Researcher: The target is a DUF3297 domain-containing protein from Variovorax: MTEANPIPPLPDHLSIDPRSPHYLAGVFEHDIGIRFNDKERGDVEEYCISEGWIKVPAGKTLDRKGKPLLIKLKGKVEAFYR

The starting nanobody, numbered sequentially along its chain, is: QVKLEESGGGLVQAGGSLRLSCAASGRISSIKQVGWFRQTPGKERELVAAITSYGGNTHYADSVKGRFTISRDNAKSTVYLQMNSLKPEDTAVYYCAALTSGFRYDYWGPGTQVTVSS

Modeller: Structures and outcomes alike are computed here, with no lab measurement behind them.

Researcher: The first trial puts phenylalanine in place of the binder's Tyr54, a CDR2 residue against target Lys67 and Pro68, and histidine in place of Phe103, which in CDR3 nestles among target residues including Ile16, Phe28, Ile32, Ile34 and Val44. Is binding up, down or flat?

Modeller: Sharply down in the prediction, with no reliable bound arrangement. One site loses a hydroxyl and the other becomes more polar, but their effects can't be separated. The start remains the reference, our best design so far.

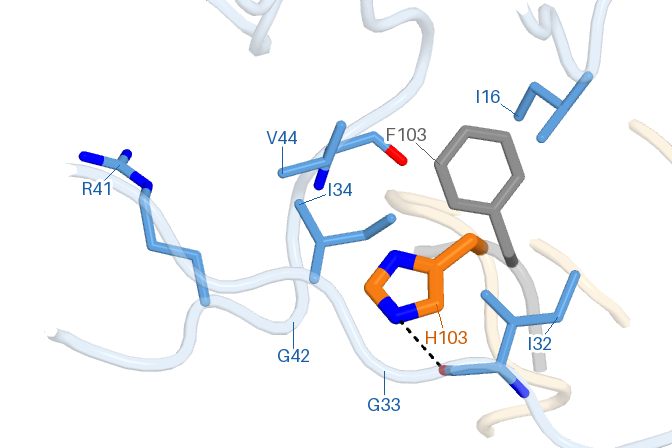
Histidine in place of binder Phe103 near target Ile16, Ile32 and Val44, with the old side chain gray, the new one orange and target residues blue. Only one of the repeated predictions is pictured each time, with dashes for its possible hydrogen bonds; some don't hold up in repeat predictions, and the text doesn't count them.

Researcher: Pair that histidine with tryptophan in place of Tyr54. Which binds more strongly, variant or reference?

Modeller: The reference, by a wide predicted margin, and the variant's placement is again uncertain. The shared histidine is a suspect, but it hasn't been tried alone.

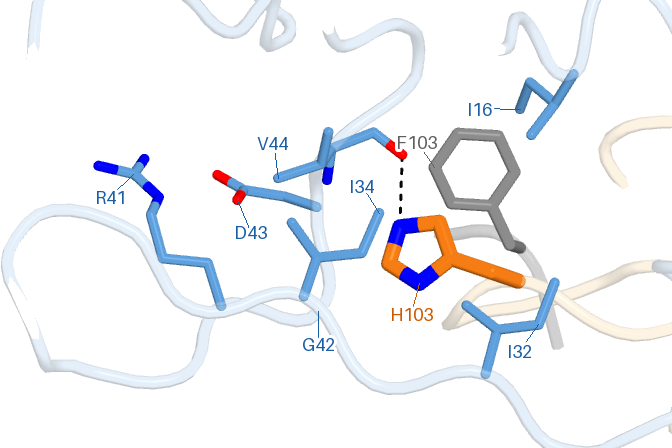
Histidine in place of Phe103, with target Ile16, Ile32, Ile34 and Val44.

Researcher: What would you expect from isoleucine in place of Thr52, which rests on target Pro18 from CDR2?

Modeller: Expect much weaker binding, with no dependable complex. This single mutation suggests the spot beside Pro18 needs either threonine's smaller size or its hydroxyl.

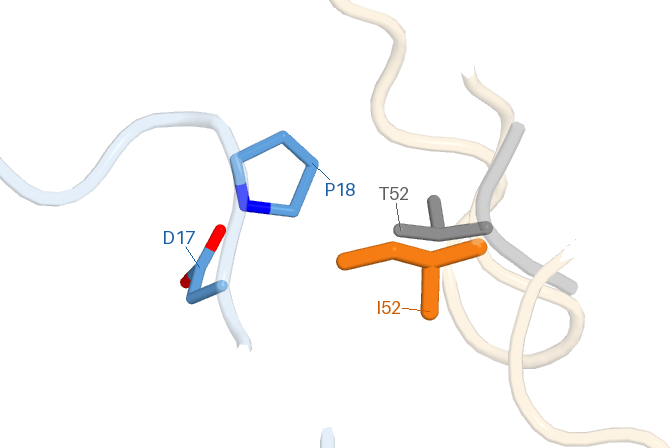
Isoleucine in place of Thr52, with target Asp17 and Pro18.

Researcher: Next is asparagine in place of both Tyr54 and Ser101, a CDR3 residue hydrogen-bonded to the backbone of target Gly42. Which way does binding move?

Modeller: Down, as modelled. Asn101 keeps that bond, while Asn54 touches target Lys67 but not Pro68. Reduced packing may contribute, though neither mutation is isolated.

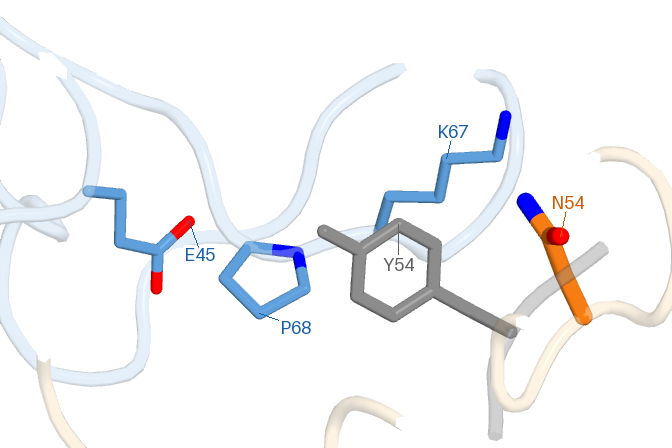
Asparagine in place of Tyr54, with target Glu45, Lys67 and Pro68.

Researcher: Take arginine in place of Lys32, CDR1's salt bridge to target Glu45, with lysine in place of Ala50, which grazes target Tyr23 from CDR2. How does that rank?

Modeller: The reference is predicted to be far stronger, and the variant finds no convincing fit. Arginine keeps the charge but changes its shape, while lysine may crowd alanine's small space. Either could matter.

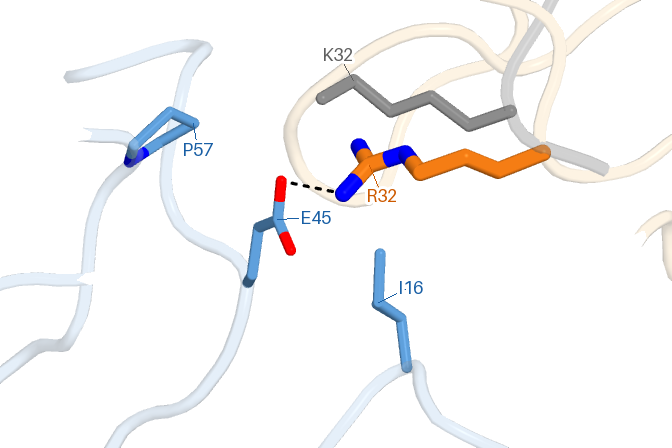
Arginine in place of Lys32, with target Ile16, Glu45 and Pro57.

Researcher: What should arginine in place of Ser101 do, given serine's bond to target Gly42?

Modeller: Expect stronger binding. Arg101 gives up the hydrogen bond and lies against target Gly42 and Asp43, while binder Tyr54 slips off Pro68. A long, positive side chain plausibly suits this acidic spot, although no salt bridge appears. This becomes the reference.

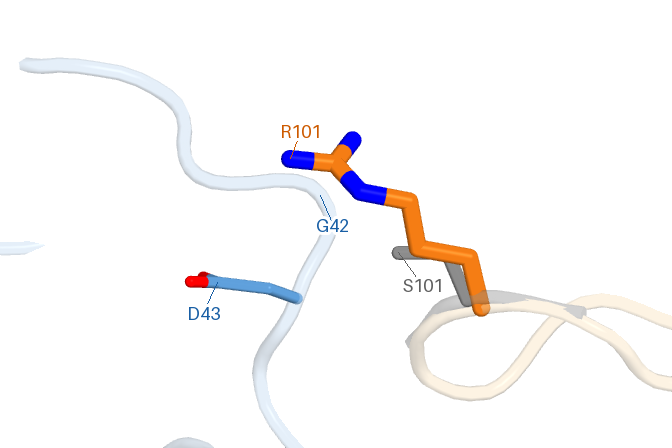
Arginine in place of Ser101, with target Gly42 and Asp43.

Researcher: In CDR3, try alanine in place of Leu99, which contacts target Ile16, and arginine in place of Tyr105, now just brushing target Phe28. Up, down or flat?

Modeller: Steeply down by prediction, with no trustworthy docking. Shrinking the leucine may uncover Ile16, and arginine brings charge near a hydrophobic ring, but the blame can't be divided.

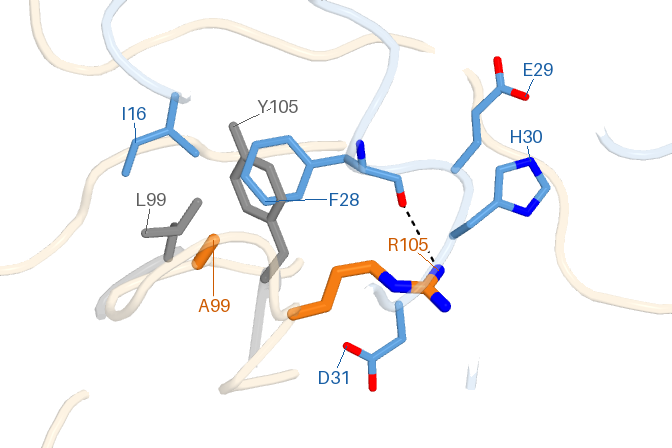
Alanine in place of Leu99 and arginine in place of Tyr105, with target Ile16, Phe28 and Asp31.

Researcher: Rank leucine in place of both Gln33 and Thr58. From CDR1, Gln33 hydrogen-bonds to the backbone of target Ile16; from CDR2, Thr58 skims target Pro18.

Modeller: The reference comes out far ahead in the prediction, and the variant has no settled position. Leucine's side chain can't supply glutamine's hydrogen bond, a plausible cause, though the other mutation may contribute.

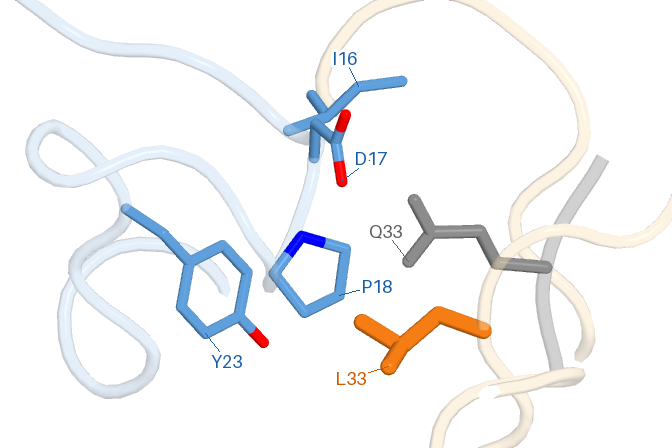
Leucine in place of Gln33, with target Ile16, Pro18 and Tyr23.

Researcher: What do you expect from valine in place of His59, the CDR2 residue lying on target Pro18, Tyr23 and Ala25?

Modeller: Much weaker predicted binding. Val59 no longer reaches Ala25, and binder framework residues Arg45 and Leu47 lose their hydrogen bonds to target Glu29. New contacts elsewhere, including a backbone bond from binder Tyr105 to target Phe28, evidently don't compensate. The shorter side chain may let the nanobody shift.

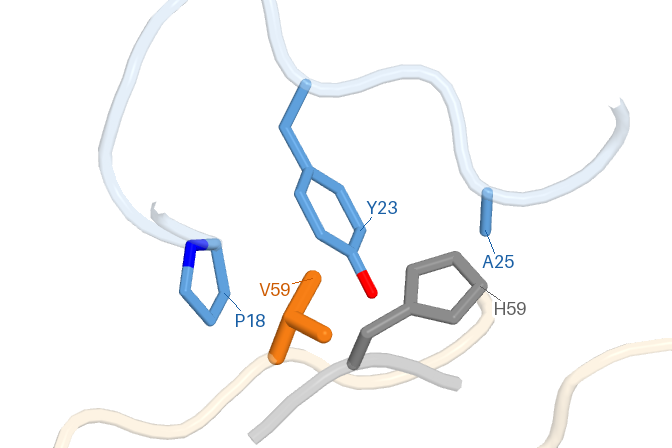
Valine in place of His59, with target Pro18, Tyr23 and Ala25.

Researcher: Now histidine in place of both Gly102, whose backbone bonds to that of target Gly42, and Phe103 in its hydrophobic patch. Which direction?

Modeller: Far down, as computed, with no credible complex. A side chain at 102 could disturb the close backbone approach that glycine allows, but that is only an inference from a double mutation.

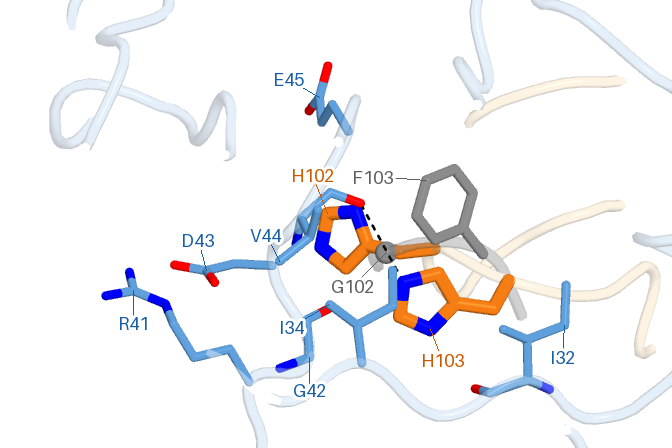
Histidine in place of Gly102 and Phe103, with target Ile32, Gly42 and Val44.

Researcher: Compare the reference with alanine in place of Gln33, the partner of target Ile16, plus phenylalanine in place of Tyr105, at the edge of target Phe28.

Modeller: The reference is predicted to bind far better, and this variant can't be placed reliably. Both trials that remove Gln33 fare badly, which points toward its hydrogen bond, though each carries a second mutation.

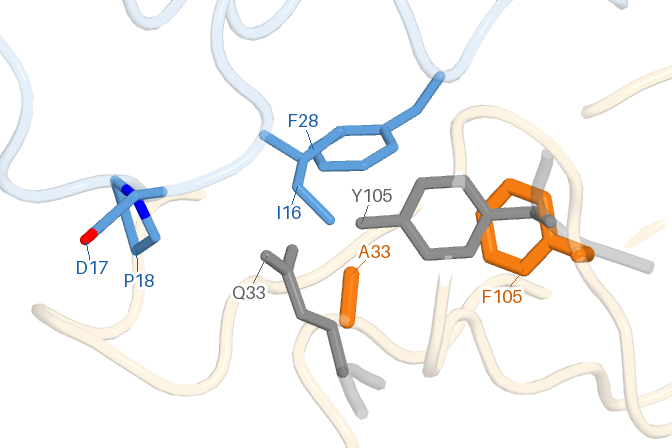
Alanine in place of Gln33 and phenylalanine in place of Tyr105, with target Ile16, Pro18 and Phe28.

Researcher: What would valine in place of Tyr54 do? The tyrosine currently covers target Gly66 and Lys67.

Modeller: Expect a large loss. Val54 retains only the Lys67 contact, and binder Arg104 ends up near the like charge of target Arg82. Less packing and some repulsion could both contribute.

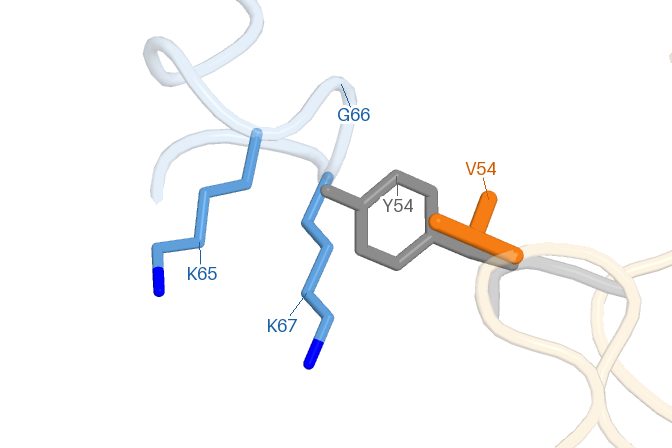
Valine in place of Tyr54, with target Lys65, Gly66 and Lys67.

Researcher: Consider serine in place of Arg104, which leans on target Asp31 from CDR3, and glutamine in place of Tyr105, beside target Phe28. Up, down or flat?

Modeller: Predicted binding is far down. Ser104 gains hydrogen bonds to target Asp31 and the Ile32 backbone, and Gln105 still grazes Phe28, but binder Arg45 loses its bond to target Glu29. The contacts don't readily explain so large a drop.

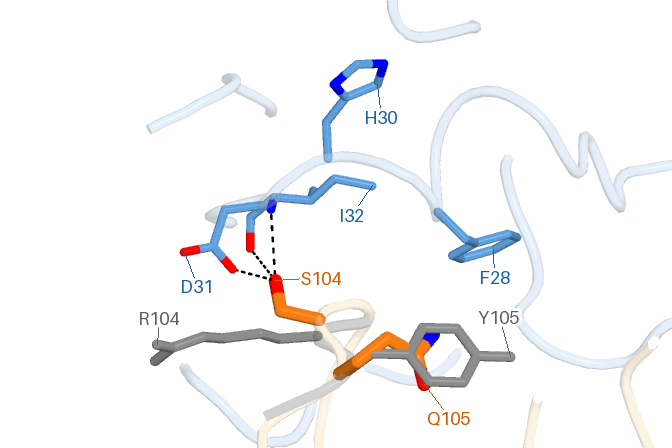
Serine in place of Arg104 and glutamine in place of Tyr105, with target Phe28, Asp31 and Ile32.

Researcher: How does leucine in place of Tyr54 rank, together with tyrosine in place of Asn57, which touches target Arg19 from CDR2?

Modeller: The two designs look equivalent in the prediction, so the reference stays. Leu54 keeps the Lys67 contact and Tyr57 adds a hydrogen bond to Arg19, while binder His59 leaves target Pro18. Gains may offset losses. Arg104 again nears target Arg82, so that repulsion alone probably doesn't explain the valine result.

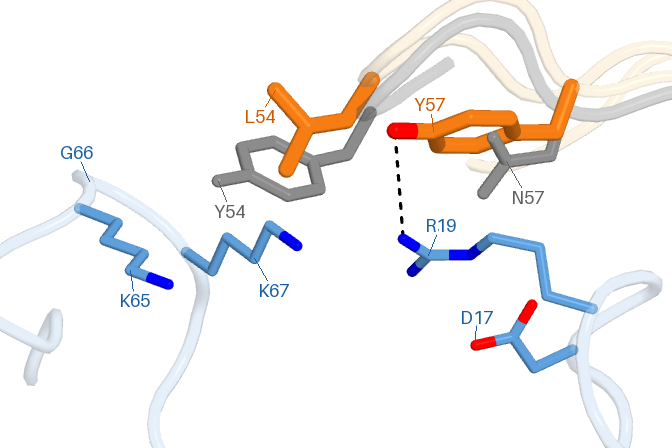
Leucine in place of Tyr54 and tyrosine in place of Asn57, with target Arg19, Gly66 and Lys67.

Researcher: What about aspartate in place of Gly55, a CDR2 residue with no steady target contact, and asparagine in place of Arg104, against target Asp31?

Modeller: Expect stronger binding. Asp55 forms a salt bridge with target Lys67, while Asn104 stays on Asp31 and hydrogen-bonds to the Ile32 backbone. The charge pairing is an appealing explanation, since Ser104 made that backbone bond in a poor design, but neither mutation is isolated. Both join the reference.

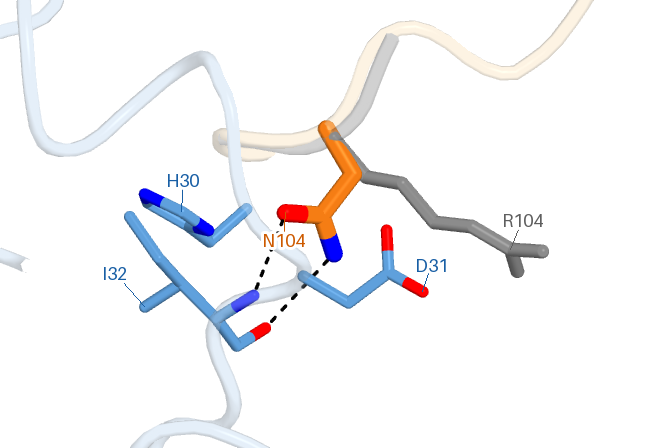
Asparagine in place of Arg104, with target His30, Asp31 and Ile32.

Researcher: Next, arginine in place of Lys32, still paired with target Glu45, and serine in place of Tyr105, still skimming target Phe28. Where does binding go?

Modeller: Sharply down in the model, with no well-defined complex. Both positions have changed only in pairs, always with poor results, so either could be responsible.

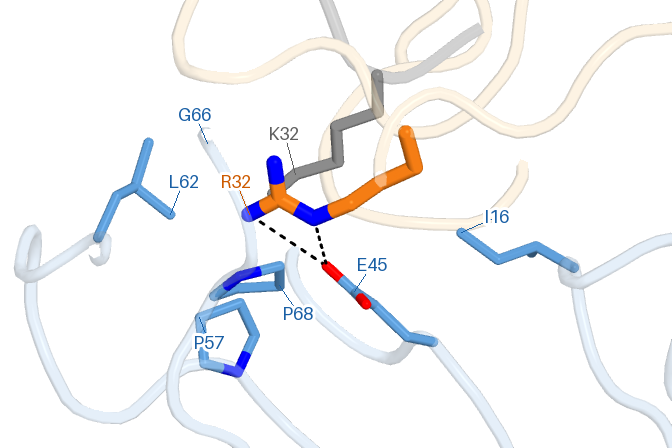
Arginine in place of Lys32, with target Ile16, Glu45 and Pro68.

Researcher: Rank arginine in place of Tyr54, which is back on target Lys67 and Pro68.

Modeller: The reference is far stronger by prediction. Arg54 touches Lys67 but loses Pro68. Its positive charge probably suits this lysine-rich target loop poorly.

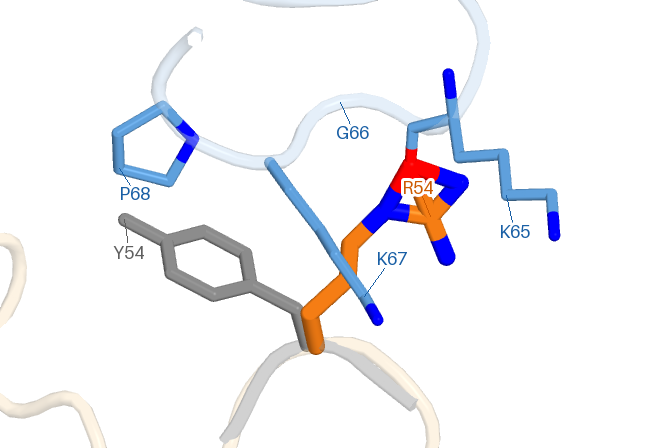
Arginine in place of Tyr54, with target Lys65, Lys67 and Pro68.

Researcher: What would you expect from isoleucine in place of Thr58, barely on target Pro18, with histidine in place of Phe103, among the target's hydrophobic residues?

Modeller: Stronger predicted binding, and both are carried forward. His103 touches less of the patch but packs against target Ile32, Ile34, Gly42 and Val44, and hydrogen-bonds to the Val44 backbone. Ile58 only grazes Pro18, though neighbouring Asn57 now touches it and bonds to target Asp17. Histidine's earlier poor showings may therefore reflect its partner mutations or the older reference. Neither mutation can take sole credit here.

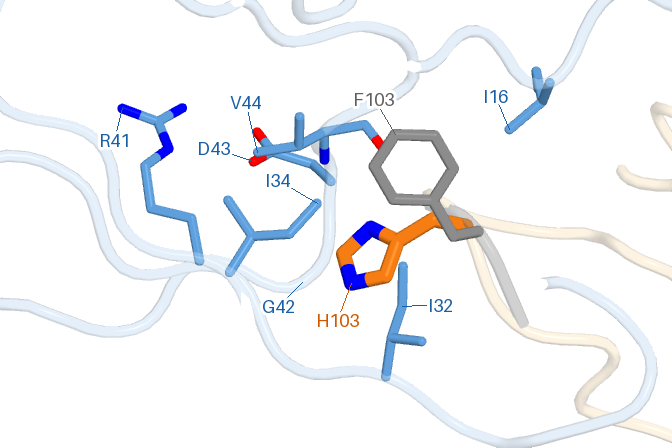
Histidine in place of Phe103, with target Ile32, Ile34, Gly42 and Val44.

Researcher: Try glutamate in place of that Asn57, which also touches target Arg19, and valine in place of His103, bonded to target Val44. Up, down or flat?

Modeller: Flat, as predicted, so neither is kept. Glu57 trades the Asp17 bond for a salt bridge with Arg19. Val103 packs on target Ile16, Ile32, Ile34 and Glu45, and bonds to Val44 backbone to backbone. These exchanges may roughly cancel.

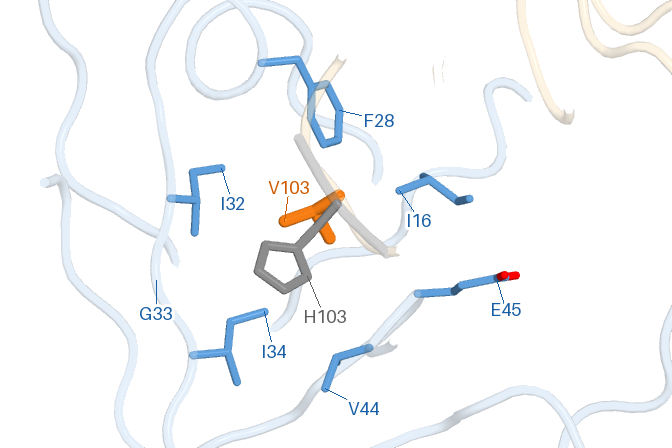
Valine in place of His103, with target Ile16, Ile32, Ile34 and Val44.

Researcher: Which design is best overall?

Modeller: The one carrying Asp55, Ile58, Arg101, His103 and Asn104. It is predicted to bind far better than the start, with a confidently modelled interface: QVKLEESGGGLVQAGGSLRLSCAASGRISSIKQVGWFRQTPGKERELVAAITSYDGNIHYADSVKGRFTISRDNAKSTVYLQMNSLKPEDTAVYYCAALTRGHNYDYWGPGTQVTVSS

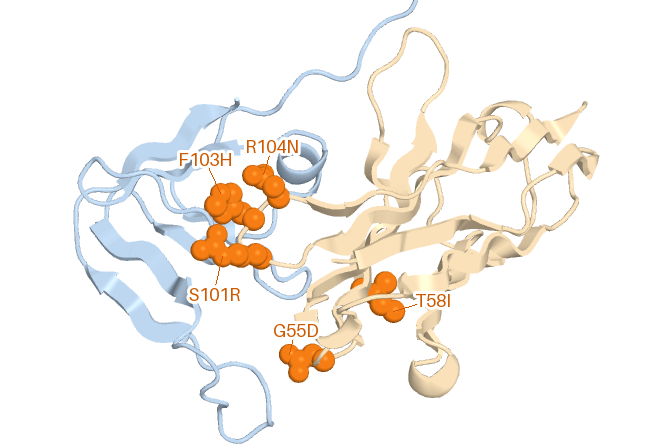
The final complex, with the target pale blue, the binder pale orange and side chains that differ from the start as orange spheres.

Researcher: What does this target want from a binder?

Modeller: The predictions favor complementary charges: binder Lys32 against target Glu45, Asp55 against Lys67, and Arg101 beside Asp43. They favor keeping small Thr52 and the His59 ring around target Pro18, and Tyr54 over Lys67 and Pro68, although leucine passes there alongside Tyr57.

Target backbone groups offer polar anchors: Ile16 for binder Gln33, Glu29 for framework Arg45 and Leu47, Ile32 for Asn104, and Val44 for His103. Position 103 packs on target Ile32 and Ile34 but, in the right company, needn't be phenylalanine. Position 57 tolerates different ways of engaging target Arg19.

The clearest things to avoid are isoleucine at binder position 52, valine at 54 or 59, and arginine at 54. Changes to Lys32, Gln33, Ala50, Leu99, Gly102 and Tyr105 also look risky in the predictions, though that evidence comes only from paired mutations.